Client: The target is a JAB domain-containing protein: MSHWPEHILDEVGRHLEAAYPFEGCGVILRAEGSGALRIRPLRNAADNPRVAYAFAPEEWLAVCMDADVRSERVVCVFHSHVDAPATFSREDLLRAAPEGHPLLPDVSYLIGSVHRGCVHYVSEYEWLEGNFVLRTG

The starting nanobody is: QGQLVESGGGLVQPGGSLRLSCADAGDLFLLSLMAWYRQAPGKERELVARISFMGSTEYADFVKGRFTISRDNAKSTLYLQMNSLKPEDTAMYYCARFLLFWADNTYWGQGTRVTVSA

This is the structural model for those sequences.
């Protein structure tokens, strides 16, 4: 169960569906003052985008600088698994927490399972006490 | 290209101070999360401190305010100011550079040795 508003999840879903058969990806940002949410879809720069996602380093810098100017913070990174379950894989873990330490400790990961171009469901994971755990509610 | 070169290690008495530096010759310093790790003989490598490209910092619990990580983006250099050094701080100290969201994009320096003994 996700705590994101329906319109945010719908917007994420549309982006993930549009990326099929490649993994879609992006971020959710929250405004510090108002708490307003917006998504920022990002181009998947991975070498094999059917089975992985990556952000170009310069594009990630741009996201972070724009967020700082807007007084926002990144609160969630989302991506899709193409024709596969929305489970946090070993590869997702290695990317998110190399050497056992999360690179973005206050950021959750939202995974959408996209089957034949349609989002079937989403799962959300957060870092708690040394592991990424499924957020249940 | 993209090489990380640590310096500033040495022998120091308990209670002393050292400043470690890590120079990055490549263009990716501004885009990277930077960290110091250490490894004592017979132990696993452990995080000491991290700093994001925007300056947000995180420290291991054992630091207890004794160390300060900083970065100078104009010089592409990472620093670790170590004060109130203890014998248990004796280790090889490594600079690490992480490009977010990429597998196998972690880069390590060769390390600089710190020895704290009376």
């Amino acid at each position: 169960m996700s705590h994101w508003p329906e319109h945010i999840l719908d917007e994420v879903g549309r982006h993930l569906e549009a990326a099929y058969p490649f993994e879609g990806c992006g971020v959710i940002l929250r405004a510090e003052g108002s708490g307003a949410l917006r998504i920022r879809p990002l181009r998947n720069a991975a070498d094999n985008p059917r089975v992985a996602y990556a952000f170009a380093p310069e594009e990630w810098l741009a996201v972070c600088m724009d967020a700082d100017v807007r007084s926002e913070r990144v609160v969630c990174v989302f991506h899709s698994h193409v024709d596969a379950p929305a489970t946090f894989s070993r590869e997702d873990l290695l990317r998110a927490a190399p050497e056992g330490h999360p690179l973005l400790p206050d950021v959750s990961y939202l995974i959408g399972s996209v089957h034949r171009g349609c989002v079937h469901y989403v799962s959300e994971y957060e870092w708690l006490e040394g592991n990424f755990v499924l957020r249940t509610g | 290209q993209g090489q990380l070169v640590e310096s500033g290690g040495g022998l120091v008495q308990p209670g002393g101070s050292l400043r470690l530096s890590c120079a990055d010759a490549g263009d990716l310093f501004l885009l990277s999360l930077m960290a110091w790790y250490r490894q004592a003989p017979g132990k696993e490598r452990e995080l000491v401190a991290r700093i994001s490209f925007m300056g947000s910092t995180e420290y291991a619990d054992f630091v207890k305010g004794r160390f300060t990580i900083s970065r100078d983006n104009a010089k592409s250099t990472l620093y670790l100011q170590m004060n109130s050094l203890k014998p248990e701080d004796t280790a090889m100290y490594y600079c690490a550079r992480f490009l977010l969201f990429w597998a196998d994009n972690t880069y390590w320096g060769q390390g600089t040795r710190v020895t704290v003994s009376a």

Consultant: However plausible they look, the structures and binding effects here are computed predictions, not measurements.

Client: Numbering each chain sequentially, what happens with lysine in place of the binder's Arg50, in CDR2, and tryptophan in place of Phe98, in CDR3?

Consultant: The starting design, our baseline, has no reliable placement on the target, so the old contacts are unknown. The mutant scores below it. Its placement is also uncertain, and neither substitution can be blamed alone.

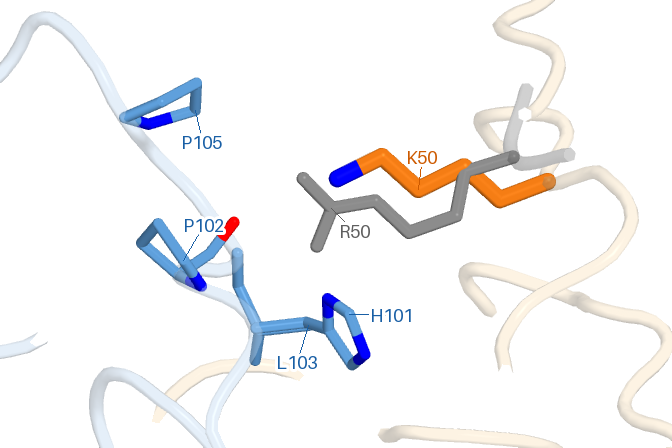
Lysine (orange) in place of Arg50 (gray), with target residues His101, Pro102, Leu103 and Pro105 (blue). Only one of the repeated predictions is pictured each time, with dashes for its possible hydrogen bonds; a bond that most other predictions lack is treated as absent in the text.

Client: What about leucine in place of Phe98 and threonine in place of Trp102?

Consultant: Both are CDR3 aromatics whose partners are unknown. The predicted effect is negative. No dependable pose emerges, though losing two rings may remove useful nonpolar surface.

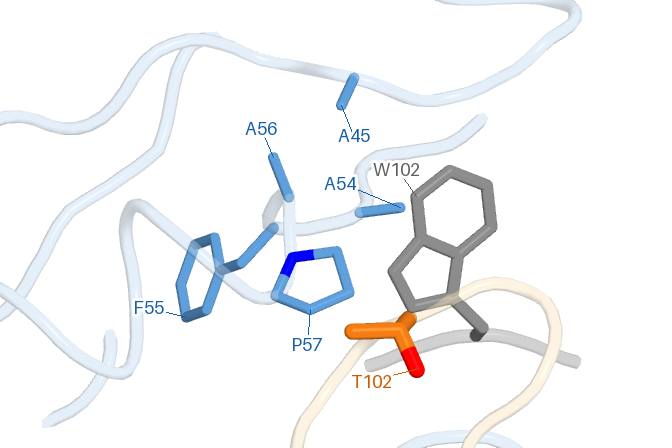
Threonine in place of Trp102, with the target's Ala45, Ala54, Phe55, Ala56 and Pro57.

Client: And threonine in place of Trp102 with leucine in place of Met54, in CDR2?

Consultant: Neither old residue has contacts I can trust. The pair is predicted to be tolerated, scoring about level with the baseline, which stays. The pose remains unresolved. This hints that losing Phe98 hurts the previous mutant, although Leu54 could be offsetting a cost here.

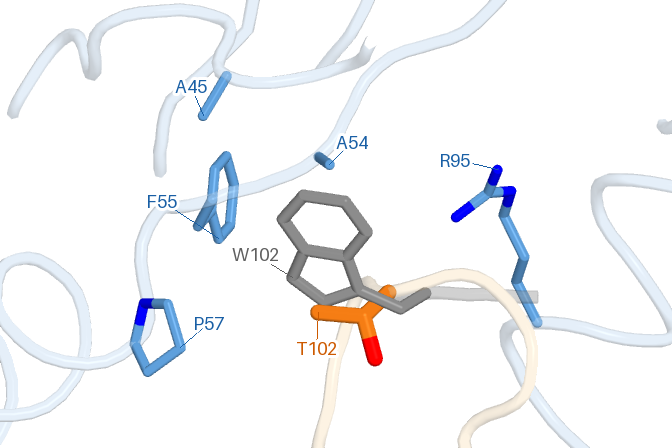
Threonine in place of Trp102, with the target's Ala45, Ala54, Phe55, Pro57 and Arg95.

Client: How does leucine in place of Phe101 fare?

Consultant: What this CDR3 ring touches in the baseline is unclear. The substitution is predicted to be damaging. There is no trustworthy pose to explain why, but since leucine is also hydrophobic, the ring's size or flatness may matter.

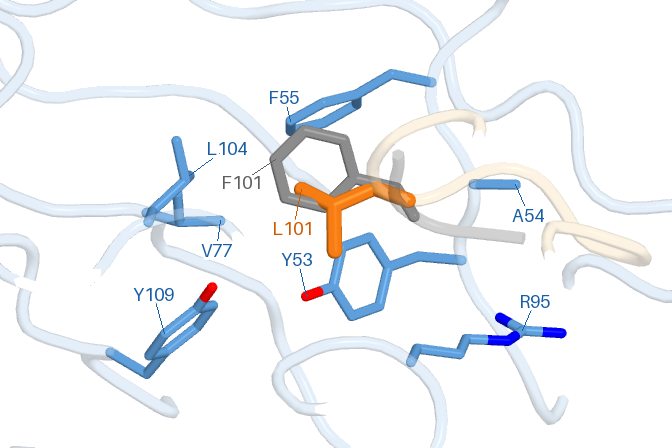
Leucine in place of Phe101, with target residues including Tyr53, Phe55, Arg95 and Tyr109.

Client: Suppose CDR3 has methionine in place of Phe98 and phenylalanine in place of Thr106?

Consultant: The original contacts are again unknown. This mutant scores below the baseline and has no settled pose. A ring added at 106 may not make up for one removed at 98, but the two effects cannot be separated.

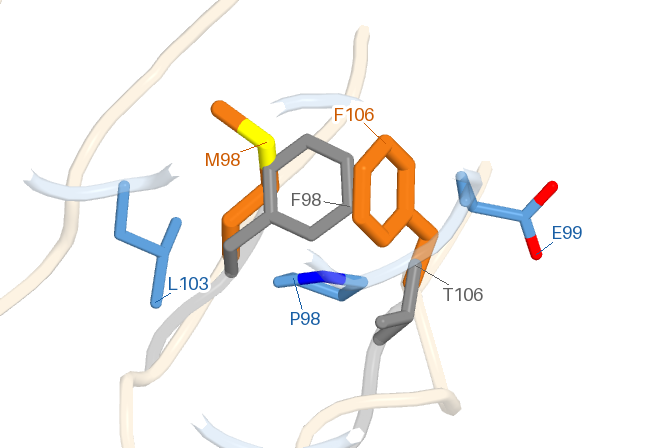
Methionine in place of Phe98 and phenylalanine in place of Thr106, with the target's Pro98, Glu99 and Leu103.

Client: What does alanine in place of Phe101 do?

Consultant: It trims that CDR3 side chain, partners still unknown, to a methyl group. The predicted effect is negative. Placement stays uncertain, but with both leucine and alanine falling short, I infer that this position prefers a large aromatic.

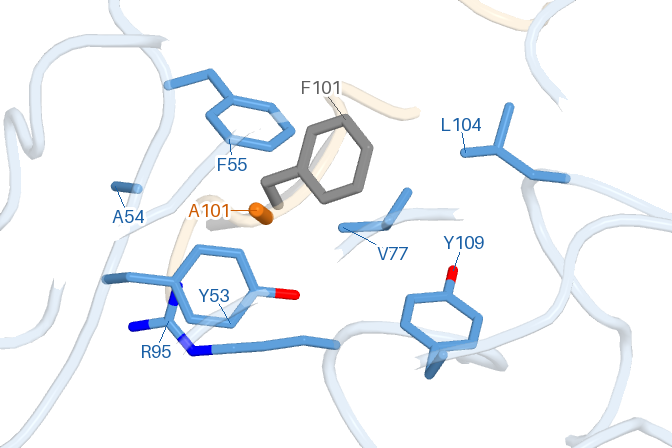
Alanine in place of Phe101, with target residues including Tyr53, Phe55, Leu104 and Tyr109.

Client: And glycine in place of the binder's Phe53 with leucine in place of Phe98?

Consultant: That removes rings from CDR2 and CDR3, neither with established contacts. The combination is predicted to be damaging, and no reliable pose appears. Lost nonpolar surface could be responsible, as could the flexibility glycine gives a loop.

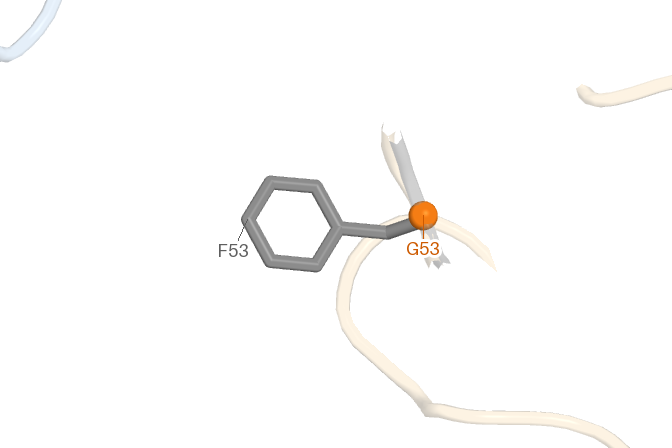
Glycine in place of Phe53, with the old binder laid onto the new pose and no target residue near enough to draw.

Client: What about tyrosine in place of Phe53 and methionine in place of Phe98?

Consultant: These are the same two rings, with no partners to report. The mutant scores below the baseline, again without a clear placement. Every mutant replacing Phe98 has lost ground, which suggests keeping it, although each carries a second substitution.

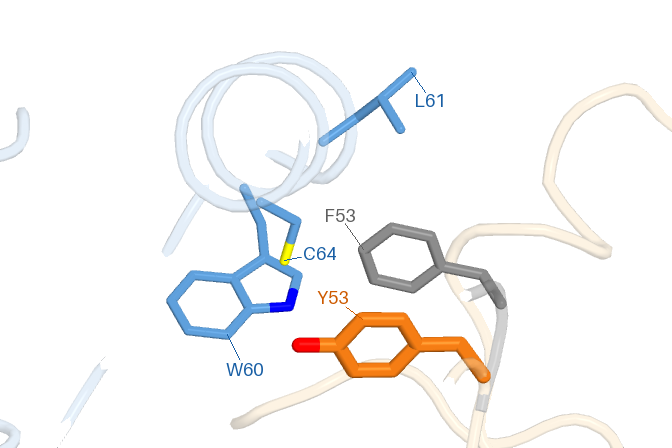
Tyrosine in place of Phe53, with the target's Trp60, Leu61 and Cys64.

Client: How does tyrosine in place of Leu100 fare?

Consultant: This leucine sits in CDR3, its contacts likewise undefined. The predicted effect is strongly positive, and the mutant becomes the baseline. The nanobody now has a well-defined pose, with Tyr100 lying against the target's Trp60, Leu103 and Leu104. A broad aromatic ring probably covers this hydrophobic patch better than leucine's shorter, branched side chain.

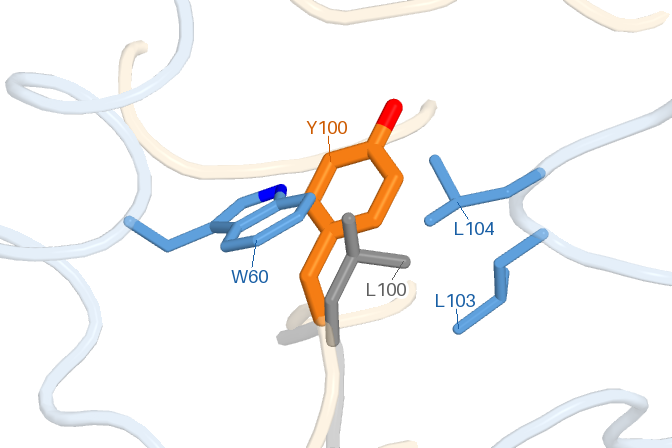
Tyrosine in place of Leu100, with the target's Trp60, Leu103 and Leu104.

Client: What happens with leucine in place of Phe53 and valine in place of Thr106?

Consultant: In CDR2, Phe53 rests against the target's helical Trp60, Leu61 and Cys64, while Thr106 in CDR3 only grazes the target's Pro98. The pair is predicted to be advantageous, and both substitutions join the baseline.

Leu53 keeps only the Cys64 contact, Val106 brushes the target's Glu99, and the binder's Tyr37 loses its contact with the target's His101. These contacts do not explain the gain, and neither substitution can take the credit alone.

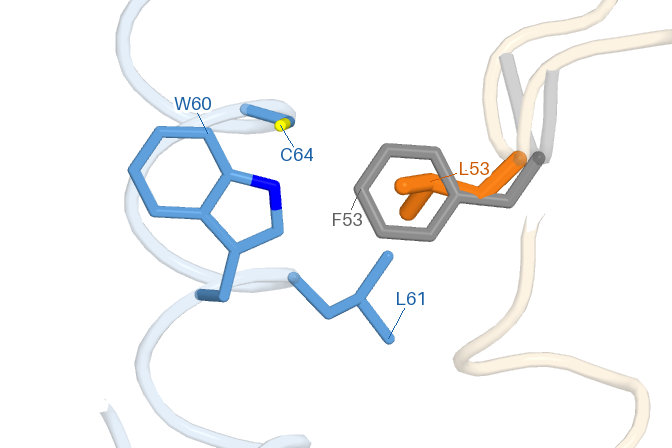
Leucine in place of Phe53, with the target's Trp60, Leu61 and Cys64.

Client: And serine in place of Leu99 with isoleucine in place of Tyr100?

Consultant: In CDR3, Leu99 meets the target's Pro57, and Tyr100 covers its Trp60, Leu103 and Leu104. The mutant scores far below the baseline and can no longer be placed reliably. Losing the ring is a likely cause, given that leucine at 100 also leaves the pose unresolved, but a small, polar serine at 99 may contribute.

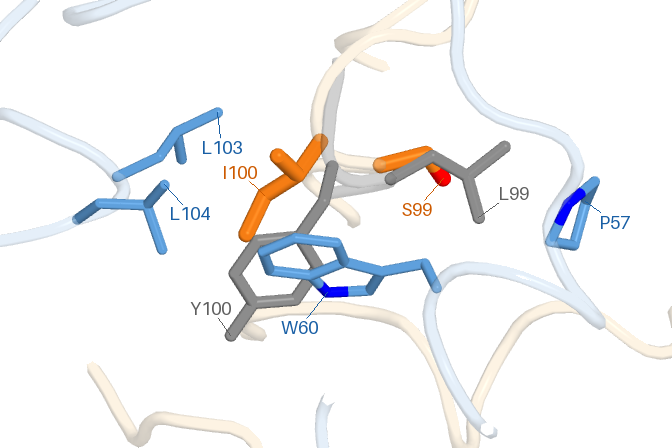
Serine in place of Leu99 and isoleucine in place of Tyr100, with the target's Pro57, Trp60, Leu103 and Leu104.

Client: What does lysine in place of Leu31 do?

Consultant: This CDR1 leucine lies against Pro57, Glu58 and Leu61 on a target helix. The predicted effect is neutral, so the baseline keeps leucine. Lys31 touches the same residues, and the binder's Phe101 gains contact with the target's Ala96. Lysine's long hydrocarbon stem can probably stand in for leucine while its charged tip stays exposed.

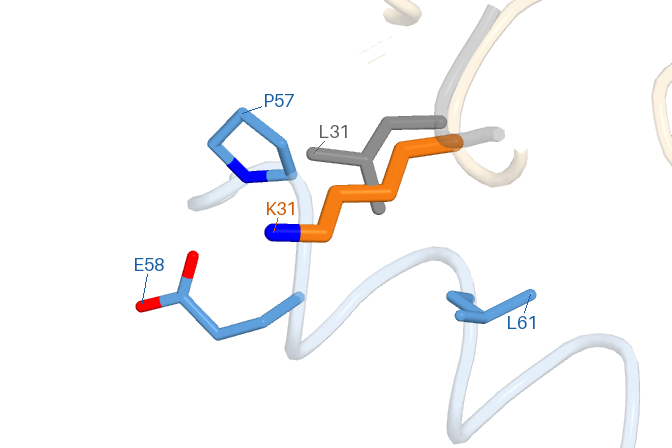
Lysine in place of Leu31, with the target's Pro57, Glu58 and Leu61.

Client: Suppose the binder has proline in place of both Leu30 and Ala103?

Consultant: Leu30 in CDR1 just reaches the target's Leu61, and Ala103 in CDR3 makes glancing contact with its Arg95. This mutant scores above the baseline and replaces it.

Pro30 still only skims Leu61, but Pro103 sits more fully against Arg95, and the binder's Trp102 gains contact with the target's Ala56. Proline restricts the backbone, so it may steady either loop while adding nonpolar contact at 103. Which substitution matters more is unresolved.

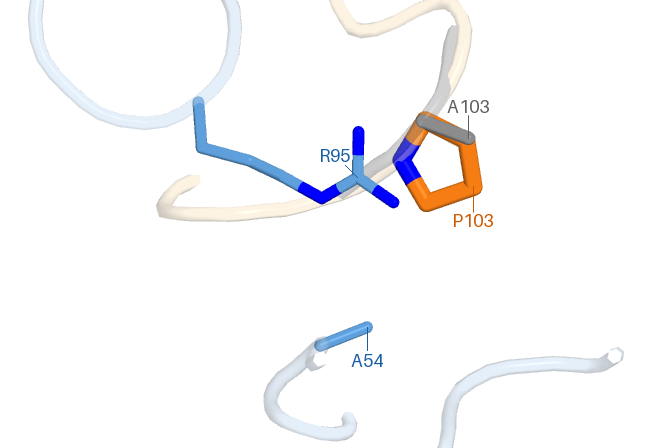
Proline in place of Ala103, with the target's Ala54 and Arg95.

Client: What about phenylalanine in place of Leu33?

Consultant: Leu33, in CDR1, lightly touches the target's Leu103. The substitution is predicted to be damaging, so leucine stays. The new ring does make fuller contact with Leu103, while the binder's Trp102 trades the target's Ala56 for Ala45. The extra bulk may nudge CDR3 out of its preferred fit, though the contacts alone do not settle that.

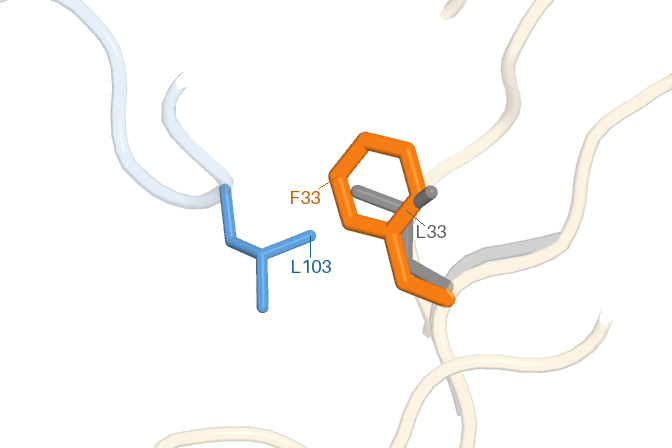
Phenylalanine in place of Leu33, with the target's Leu103.

Client: How does glutamate in place of Tyr100 fare?

Consultant: That CDR3 ring spans the target's Trp60, Leu103 and Leu104. The predicted effect is strongly negative, and the baseline stands.

Glu100 hydrogen-bonds to Trp60 and still lies against it and Leu103, but no longer reaches Leu104. The binder's Tyr37 gains contact with the target's Glu99 while Phe98 loses it, and both Phe101 and Pro103 come away from the target's Arg95. A hydrogen bond probably cannot repay the cost of removing the ring and putting a charge on a hydrophobic patch.

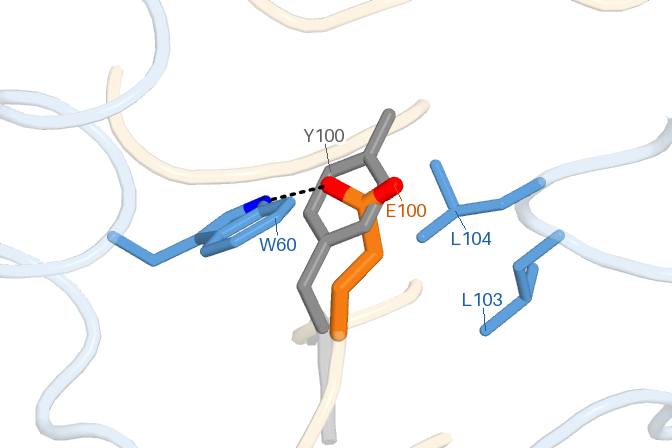
Glutamate in place of Tyr100, with the target's Trp60, Leu103 and Leu104.

Client: Which design ranks highest overall?

Consultant: The one with tyrosine in place of Leu100, leucine in place of Phe53, valine in place of Thr106, and proline in place of Leu30 and Ala103. It scores far above the start, with a confidently predicted interface.

Its sequence is: QGQLVESGGGLVQPGGSLRLSCADAGDLFPLSLMAWYRQAPGKERELVARISLMGSTEYADFVKGRFTISRDNAKSTLYLQMNSLKPEDTAMYYCARFLYFWPDNVYWGQGTRVTVSA

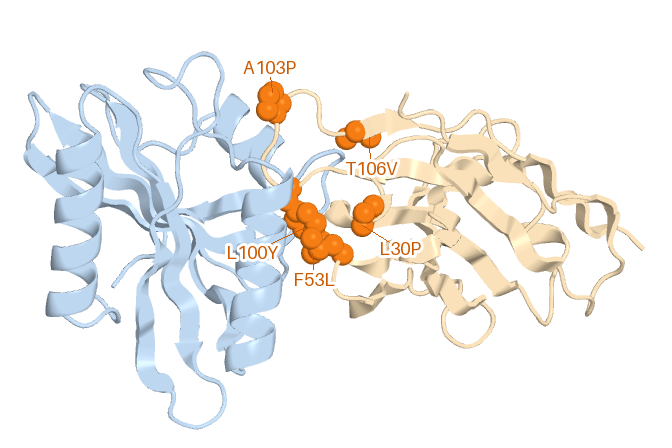
The whole final complex, with the target pale blue, the binder pale orange and side chains that differ from the start as orange spheres.

Client: What does this target want from a binder?

Consultant: The predictions favor an aromatic-rich CDR3 on a largely hydrophobic surface. The clearest preference is tyrosine at 100, against the target's Trp60, Leu103 and Leu104. Next is phenylalanine at 101, which nestles among the target's Tyr53, Phe55, Trp60, Arg95, Leu104 and Tyr109 and forms a backbone-to-backbone hydrogen bond with Phe55. Phe98 also seems worth keeping, against the target's Pro98, Glu99 and Leu103. Leu99 meets the target's Pro57, and Trp102 runs along its Ala54 to Pro57, although that ring is dispensable in one poorly placed mutant.

Around this core, the binder's Leu31, Leu53 and Met54 lay nonpolar side chains along the target's helical stretch from Pro57 to Asp68, with lysine tolerated at 31. Arg50 and Asn105 hydrogen-bond to the target backbone at Pro102 and Leu94, respectively, and framework Leu47 and Trp108 meet its His101 and Glu99. The binder's Leu53 with Val106, and Pro30 with Pro103, are supported only as pairs.

The predictions argue against an aliphatic or acidic residue at 100, a smaller side chain at 101 and a bulky ring at 33, even where the substitution adds a contact or a hydrogen bond.